Biochemist: The target is ribosomal silencing factor RsfS from Bacteroidota: MSTQVKVKRRSKLVAEELTDLIVDSIQEIKGKNIVKLDLRLLEDAPTDFFIICEGTSTTQVKGISDNIQRRLKETGLLASHVEGERNALWICLDYFTVVVHVFYPETRHFYELEDLWGDATITQYGSL

The starting minibinder is: MTILEKLFIRFSEEVFWIIDTVLLFFPFPEKKYSRRRERKRKKRILKFLRKMARKKDEENRKVILKLIKFFEETPASDLDYEAFEKFLEKLAQ

Predicted structure:
Amino acid sequence: MSTQVKVKRRSKLVAEELTDLIVDSIQEIKGKNIVKLDLRLLEDAPTDFFIICEGTSTTQVKGISDNIQRRLKETGLLASHVEGERNALWICLDYFTVVVHVFYPETRHFYELEDLWGDATITQYGSL
Amino acid sequence: MTILEKLFIRFSEEVFWIIDTVLLFFPFPEKKYSRRRERKRKKRILKFLRKMARKKDEENRKVILKLIKFFEETPASDLDYEAFEKFLEKLAQ
Repeated sequence: MSTQVKVKRRSKLVAEELTDLIVDSIQEIKGKNIVKLDLRLLEDAPTDFFIICEGTSTTQVKGISDNIQRRLKETGLLASHVEGERNALWICLDYFTVVVHVFYPETRHFYELEDLWGDATITQYGSL
Repeated sequence: MTILEKLFIRFSEEVFWIIDTVLLFFPFPEKKYSRRRERKRKKRILKFLRKMARKKDEENRKVILKLIKFFEETPASDLDYEAFEKFLEKLAQ
């Protein structure tokens, strides 16, 4: 009994582990300028984390999105919503506690999402 | 034709992106927020819209000011996806 740990515990630690998998999935496809916004201390935040990154073409934006979804599906997680896939200038993947934003670079620069949530704790990642 | 398709046709690409950014504040599935959180969300949306209004030319600014007016005039407790979608339908006419 004690050896069967139920992984269903939906703590903030579980959400952080999810962000690690998402970042790794982005890095696999050579996604660029990867940042994580920790929103947990913000009362008005719609979720616990944003992950923001970019692809250098709409094809790569779609490829990054597809790889995130593939990798998370292998763990049994499906996005509750996927938005923006048609033109791939901005794709939003909603995983409830984590929302992923995959941008074409010009679109990312226009929205300034990081500035809007600039009171979040920000972690920057390198490309592998 | 969907509301997003109408907006894409009706407005400049910049206005469409601003509307899309505001839509980020309406998560899927719908989360139940306290009144305090709903008011803070409204404040952040207005902060964003006011910043965009200062950055844009006269034509785009007119549309952004209509968005600001909608959020200013709508109580935070009434700001859900359906209310915003209804407003966008009128805006796209």

All structures and binding effects here are inferred by computation, not measured.

Is the binder mutation F48W something I'd regret ordering?

Structural biologist: Not really; predicted binding is about the same. In helix 3, either ring rests against target L116. Tryptophan adds a hydrogen bond to the backbone of target Y111, while binder P27 loses contact with target P46. The starting design remains our reference, the one to build on and compare against.

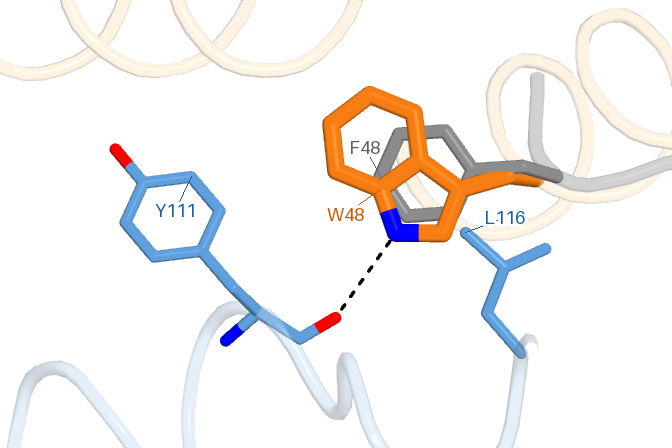
F48W beside target Y111 and L116, with the old side chain gray, the new one orange and target residues blue. Only one of the repeated predictions is pictured each time, with dashes for its possible hydrogen bonds; some don't hold up in repeat predictions, and the text doesn't count them.

Biochemist: Would F28L with R37A help or hurt the interaction?

Structural biologist: Help greatly, by prediction. Binder loop residue F28 only grazes target S80 and D94, whereas leucine settles against target F96. In helix 3, A37 still touches target E43 but lacks arginine's hydrogen bond to its backbone. Binder K31 gains a hydrogen bond to the target's A45 backbone and binder Y33 meets target D44, though binder E14 leaves target F110. Neither mutation can be credited alone, and both enter the reference.

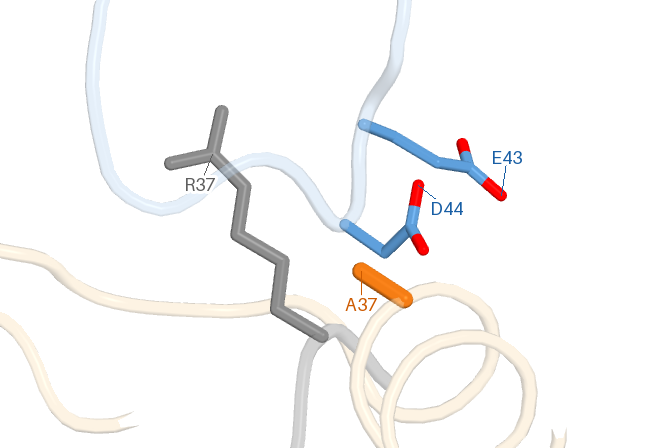
R37A with target E43 and D44.

Biochemist: Does the mutant with L24F and R44I show enhanced affinity over that reference?

Structural biologist: No, predicted affinity is sharply diminished. In the reference, L24 in helix 2 touches target H101. R44 in helix 3 forms salt bridges with target D44 and D119, lies against target L116 and W117, and hydrogen-bonds to that leucine's backbone. The mutant cannot be placed reliably, and the pair leaves the blame unassigned.

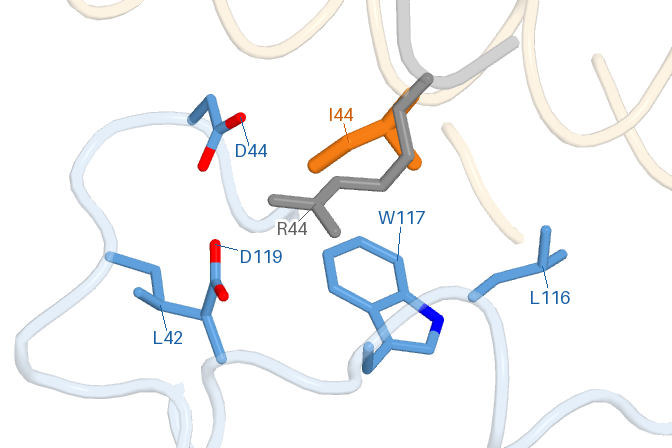
R44I with target L42, D44, L116, W117 and D119.

Biochemist: If the D20L mutant were made, would it lose grip?

Structural biologist: No, its modelled grip stays about the same. Leucine keeps this helix 2 position against target E83 and removes a pairing of negative charges, but that relief apparently counts for little. The reference keeps D20.

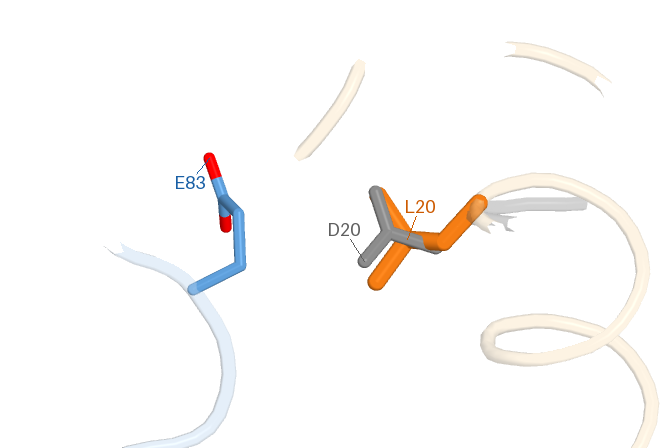
D20L with target E83.

Biochemist: Would R44L alone be worth keeping?

Structural biologist: No, predicted binding declines steeply, with no dependable bound arrangement. Leucine is hydrophobic like arginine's stem, but cannot pair with target D44 and D119 or offer a side-chain hydrogen bond to target L116. Those polar links probably anchor helix 3.

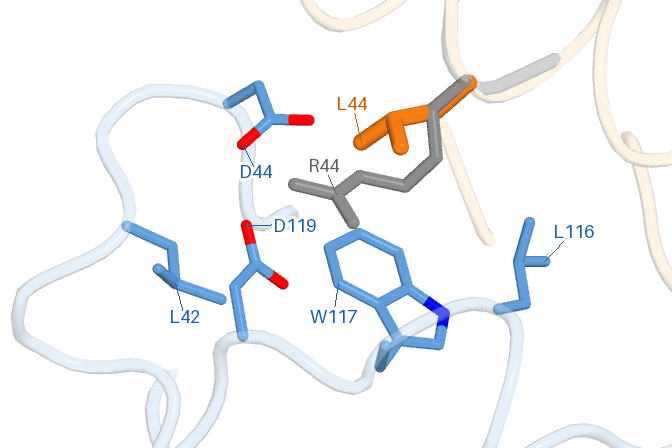
R44L laid onto the reference pose, with target L42, D44, L116, W117 and D119.

Biochemist: Would I regret ordering F48T?

Structural biologist: Probably; computed binding gets much worse. In this reference, binder F48 touches target Y111 and L116, while threonine reaches only the latter. Binder T21 picks up target Y111, but that seems a poor substitute for a large nonpolar ring.

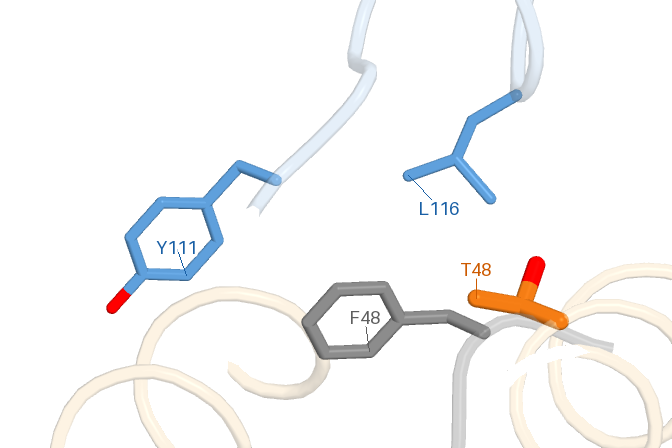
F48T with target Y111 and L116.

Biochemist: Would K31F help or hurt?

Structural biologist: Hurt, according to the prediction. The binder's loop lysine hydrogen-bonds to the backbone of target A45. Phenylalanine merely brushes target R10 and A45, so it probably gives up a useful bond for little packing.

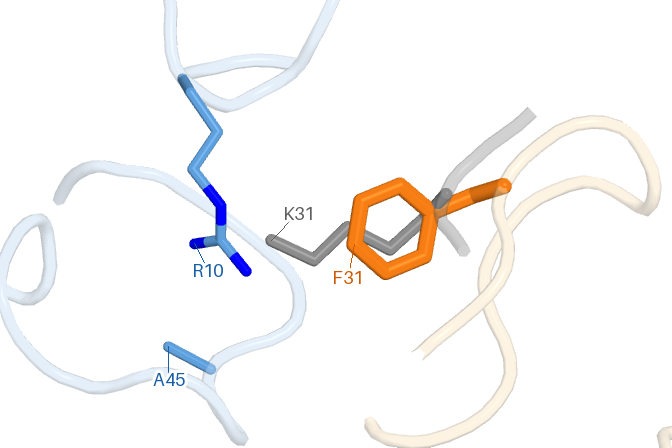
K31F with target R10 and A45.

Biochemist: Does K40E enhance affinity over the reference?

Structural biologist: No, predicted affinity is comparable. Either side chain lies along target D44 from helix 3, although binder R36 stops packing against target E43. Tolerating a reversal beside these acids suggests that charge matters little at position 40. The reference is unchanged.

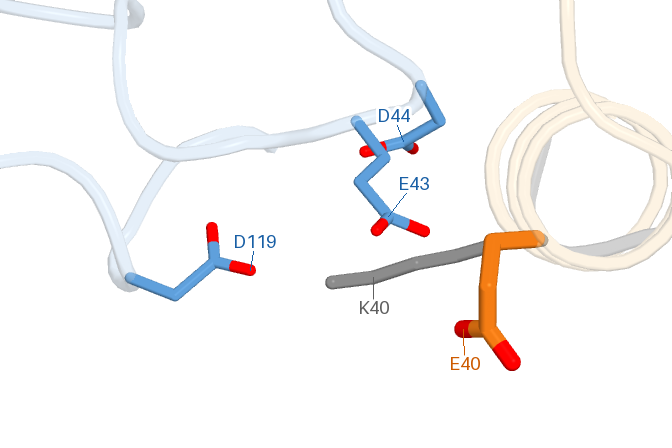
K40E with target E43, D44 and D119.

Biochemist: Would the P27K mutant lose its hold on the target?

Structural biologist: No, its hold is predicted to tighten greatly. Proline, in helix 2, touches target P46. Lysine keeps that contact, reaches target V99, forms a salt bridge with target D94 and hydrogen-bonds to the target's F96 backbone. Its long stem and charged tip appear to suit this mixed patch. Binder L28 also gains target P46, binder D20 no longer crowds the like-charged target E83, and binder T21 loses target W90. P27K joins the reference.

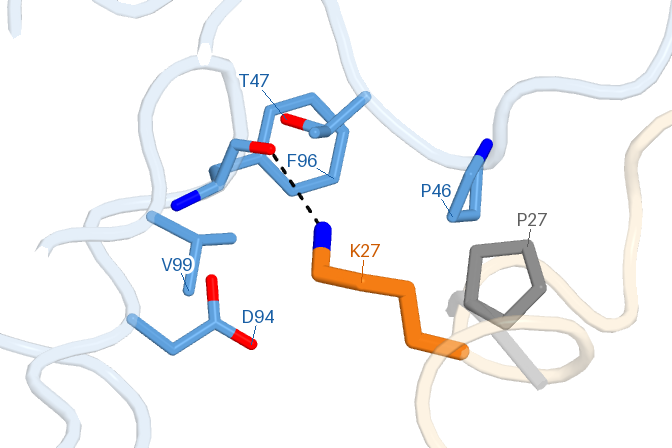
P27K with target P46, T47, D94, F96 and V99.

Biochemist: If R44N were adopted, would it be worth keeping?

Structural biologist: No, computed binding falls sharply, and no convincing complex emerges. Asparagine is polar, but presumably too short, and lacking the charge, to replace arginine between target D44 and D119.

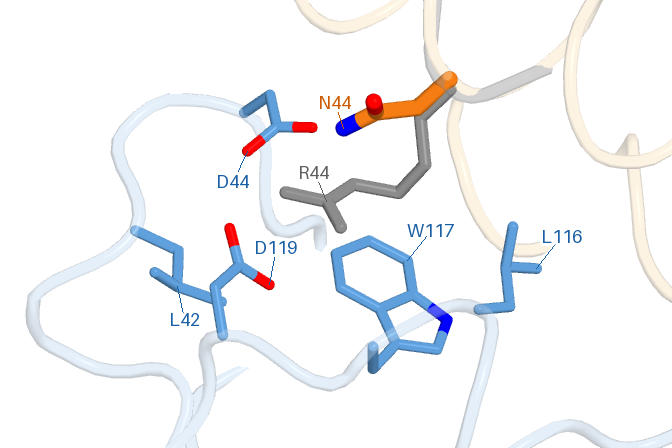
R44N laid onto the reference pose, with target L42, D44, L116, W117 and D119.

Biochemist: Is F48V an order I'd regret?

Structural biologist: Probably; predicted binding is far weaker. The reference's F48 leans on target L116, while the mutant has no trustworthy placement. Together with threonine and tryptophan, valine suggests that this site needs a large side chain, perhaps an aromatic one, and that hydrophobicity alone is insufficient.

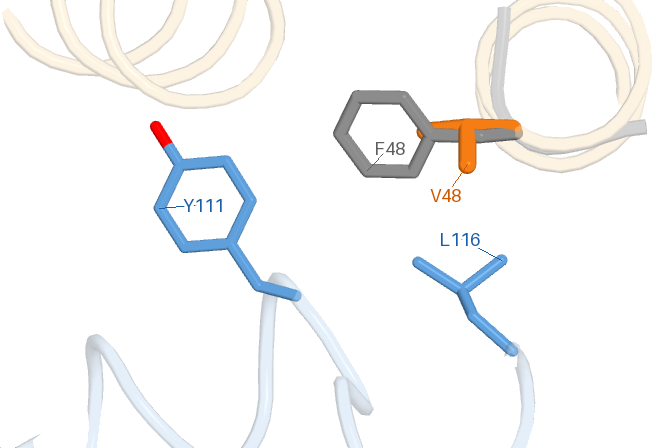
F48V with target Y111 and L116.

Biochemist: Would K40Y help the interaction or hurt it?

Structural biologist: It is predicted to hurt badly. Binder K40 lies against target E43 and D44. A bulky ring may fit poorly where flexible glutamate is tolerated, but the mutant's position is too uncertain for contacts to explain the loss.

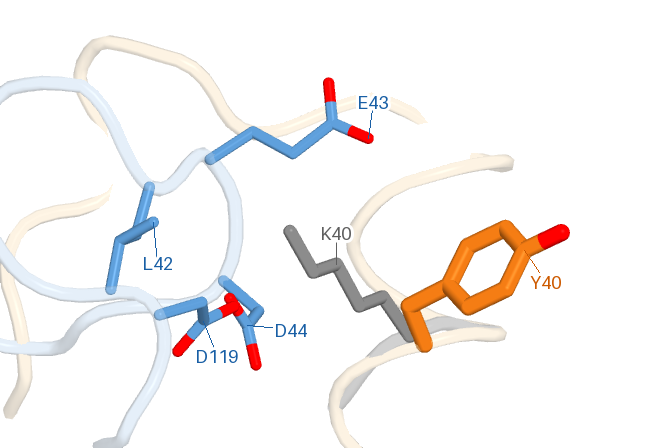
K40Y laid onto the reference pose, with target L42, E43, D44 and D119.

Biochemist: Does combining R36Y and K40N enhance affinity?

Structural biologist: No, expected affinity is greatly diminished, with no reliable docking. Binder R36, in helix 3, has a salt bridge with target E43 that tyrosine cannot make, and asparagine may alter the packing against target E43 and D44. Either mutation, or both, could be responsible.

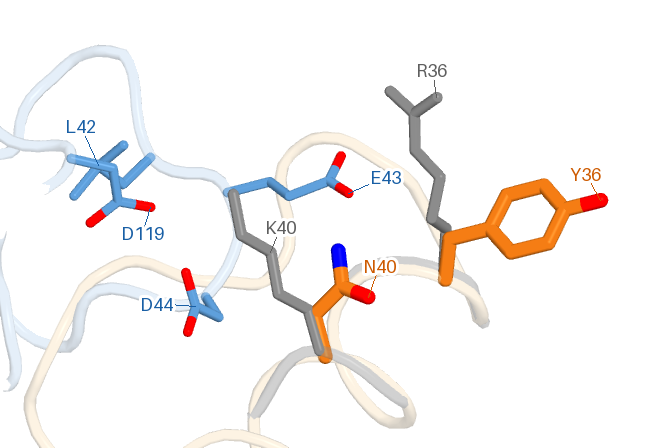
R36Y and K40N laid onto the reference pose, with target L42, E43, D44 and D119.

Biochemist: If D20Y were made, would the binder lose grip?

Structural biologist: No, its modelled grip tightens. Aspartate hardly reaches target E83 in this reference, whereas tyrosine spreads across target strand residues H81, E83 and C92. Binder E13 also meets target N87, and binder E14 gains a backbone hydrogen bond with target Y111. Since leucine changes little, albeit in an earlier reference, the ring's breadth probably matters more than removing the charge. D20Y is carried forward.

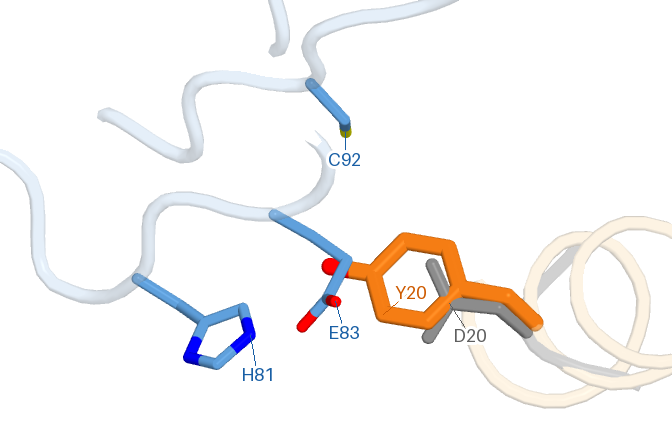
D20Y with target H81, E83 and C92.

Biochemist: Would F16L with F25L be worth adopting?

Structural biologist: No, predicted binding declines severely. Both sit in helix 2. Position 16 loses target E83 and finds no stable partner, while position 25 keeps target W117 but loses target L116. Binder F8 and E13 also part from target R86 and N87, respectively, though binder K51 gains packing against target E112. The smaller side chains probably cover too little surface, but their effects cannot be separated.

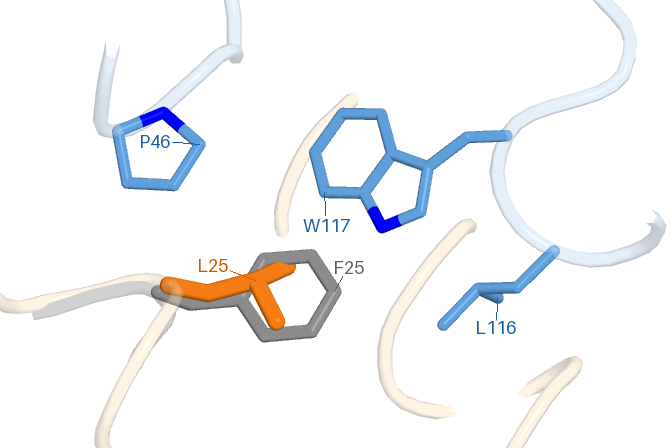
F25L with target P46, L116 and W117.

Biochemist: Would I be sorry to order K40A?

Structural biologist: Not really; computed binding barely changes. Alanine still touches target D44, and binder K55 gains a hydrogen bond to the target's F110 backbone. Lysine's length and charge seem dispensable at position 40, though the reference retains it.

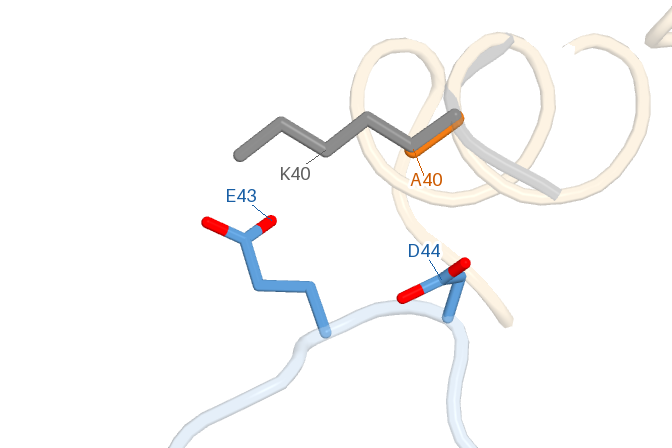
K40A with target E43 and D44.

Biochemist: Does R36K help or hurt?

Structural biologist: Neither, really, in the prediction. Lysine stays against target E43 without arginine's salt bridge, while binder K40 gains one with target D44, which may compensate. The reference stands.

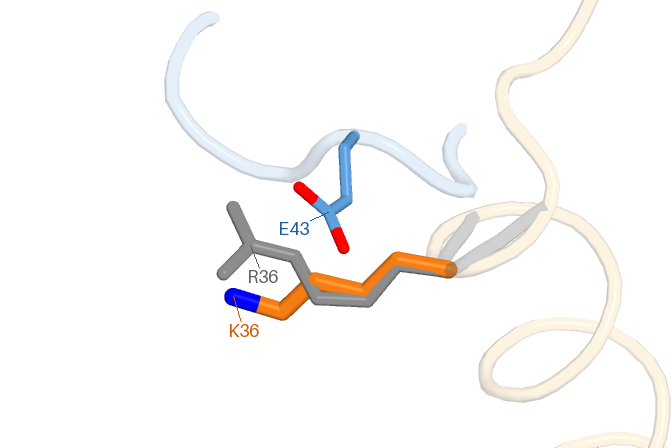
R36K with target E43.

Biochemist: Does the mutant with E14Y and K27I have higher affinity than the reference?

Structural biologist: No, predicted affinity is lower. In helix 2, Y14 lies against target F110 and Y111, without glutamate's backbone hydrogen bond to the latter. Binder I27 makes no lasting contact, giving up target P46, D94, F96 and V99. Elsewhere, binder L28 reaches target T47, binder K55 hydrogen-bonds to the target's F110 backbone, and binder E13 loses target N87. Losing K27's network is a plausible cause, but this pair doesn't isolate it.

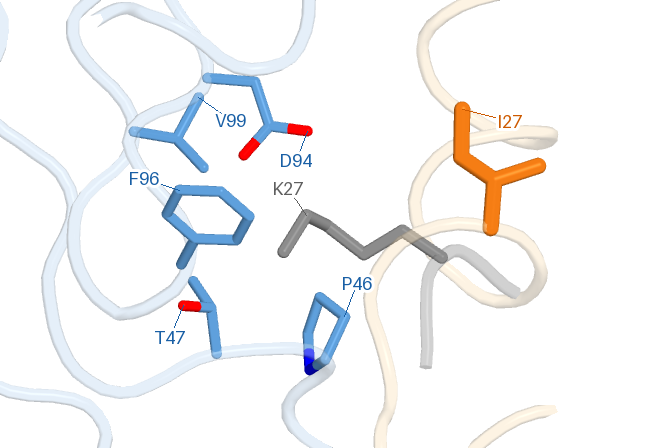
K27I with target P46, T47, D94, F96 and V99.

Biochemist: Which design ranks best overall?

Structural biologist: The one carrying D20Y, P27K, F28L and R37A. It is predicted to bind far better than the start, with a confidently modelled interface: MTILEKLFIRFSEEVFWIIYTVLLFFKLPEKKYSRRAERKRKKRILKFLRKMARKKDEENRKVILKLIKFFEETPASDLDYEAFEKFLEKLAQ

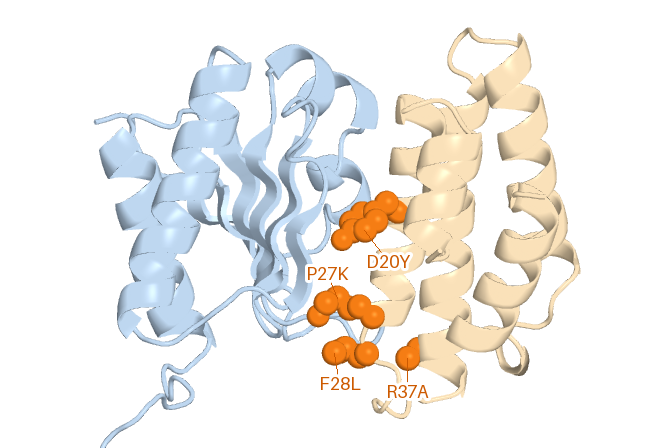
The final complex, with the target pale blue, the binder pale orange and side chains that differ from the start as orange spheres.

Biochemist: What does this target want from a binder?

Structural biologist: The predictions favor long, positive side chains that combine packing, salt bridges and hydrogen bonds to backbone: binder R44 at target D44, L116 and D119, and binder K27 at target D94 and F96. They also favor aromatic rings, with tyrosine at binder position 20 across target H81, E83 and C92, and phenylalanine or tryptophan at binder position 48 against target L116. The binder's K31 seems worth keeping for its hydrogen bond. Its L28 and A37 are supported only as a pair, as are its F16 and F25.

Some nearby charges look less important, since binder position 40 accepts alanine or glutamate, and position 36 tolerates lysine despite the lost salt bridge. In the binder, the predictions argue against replacing R44, shrinking F48, trimming F16 and F25 together, or placing phenylalanine at 31 or tyrosine at 40.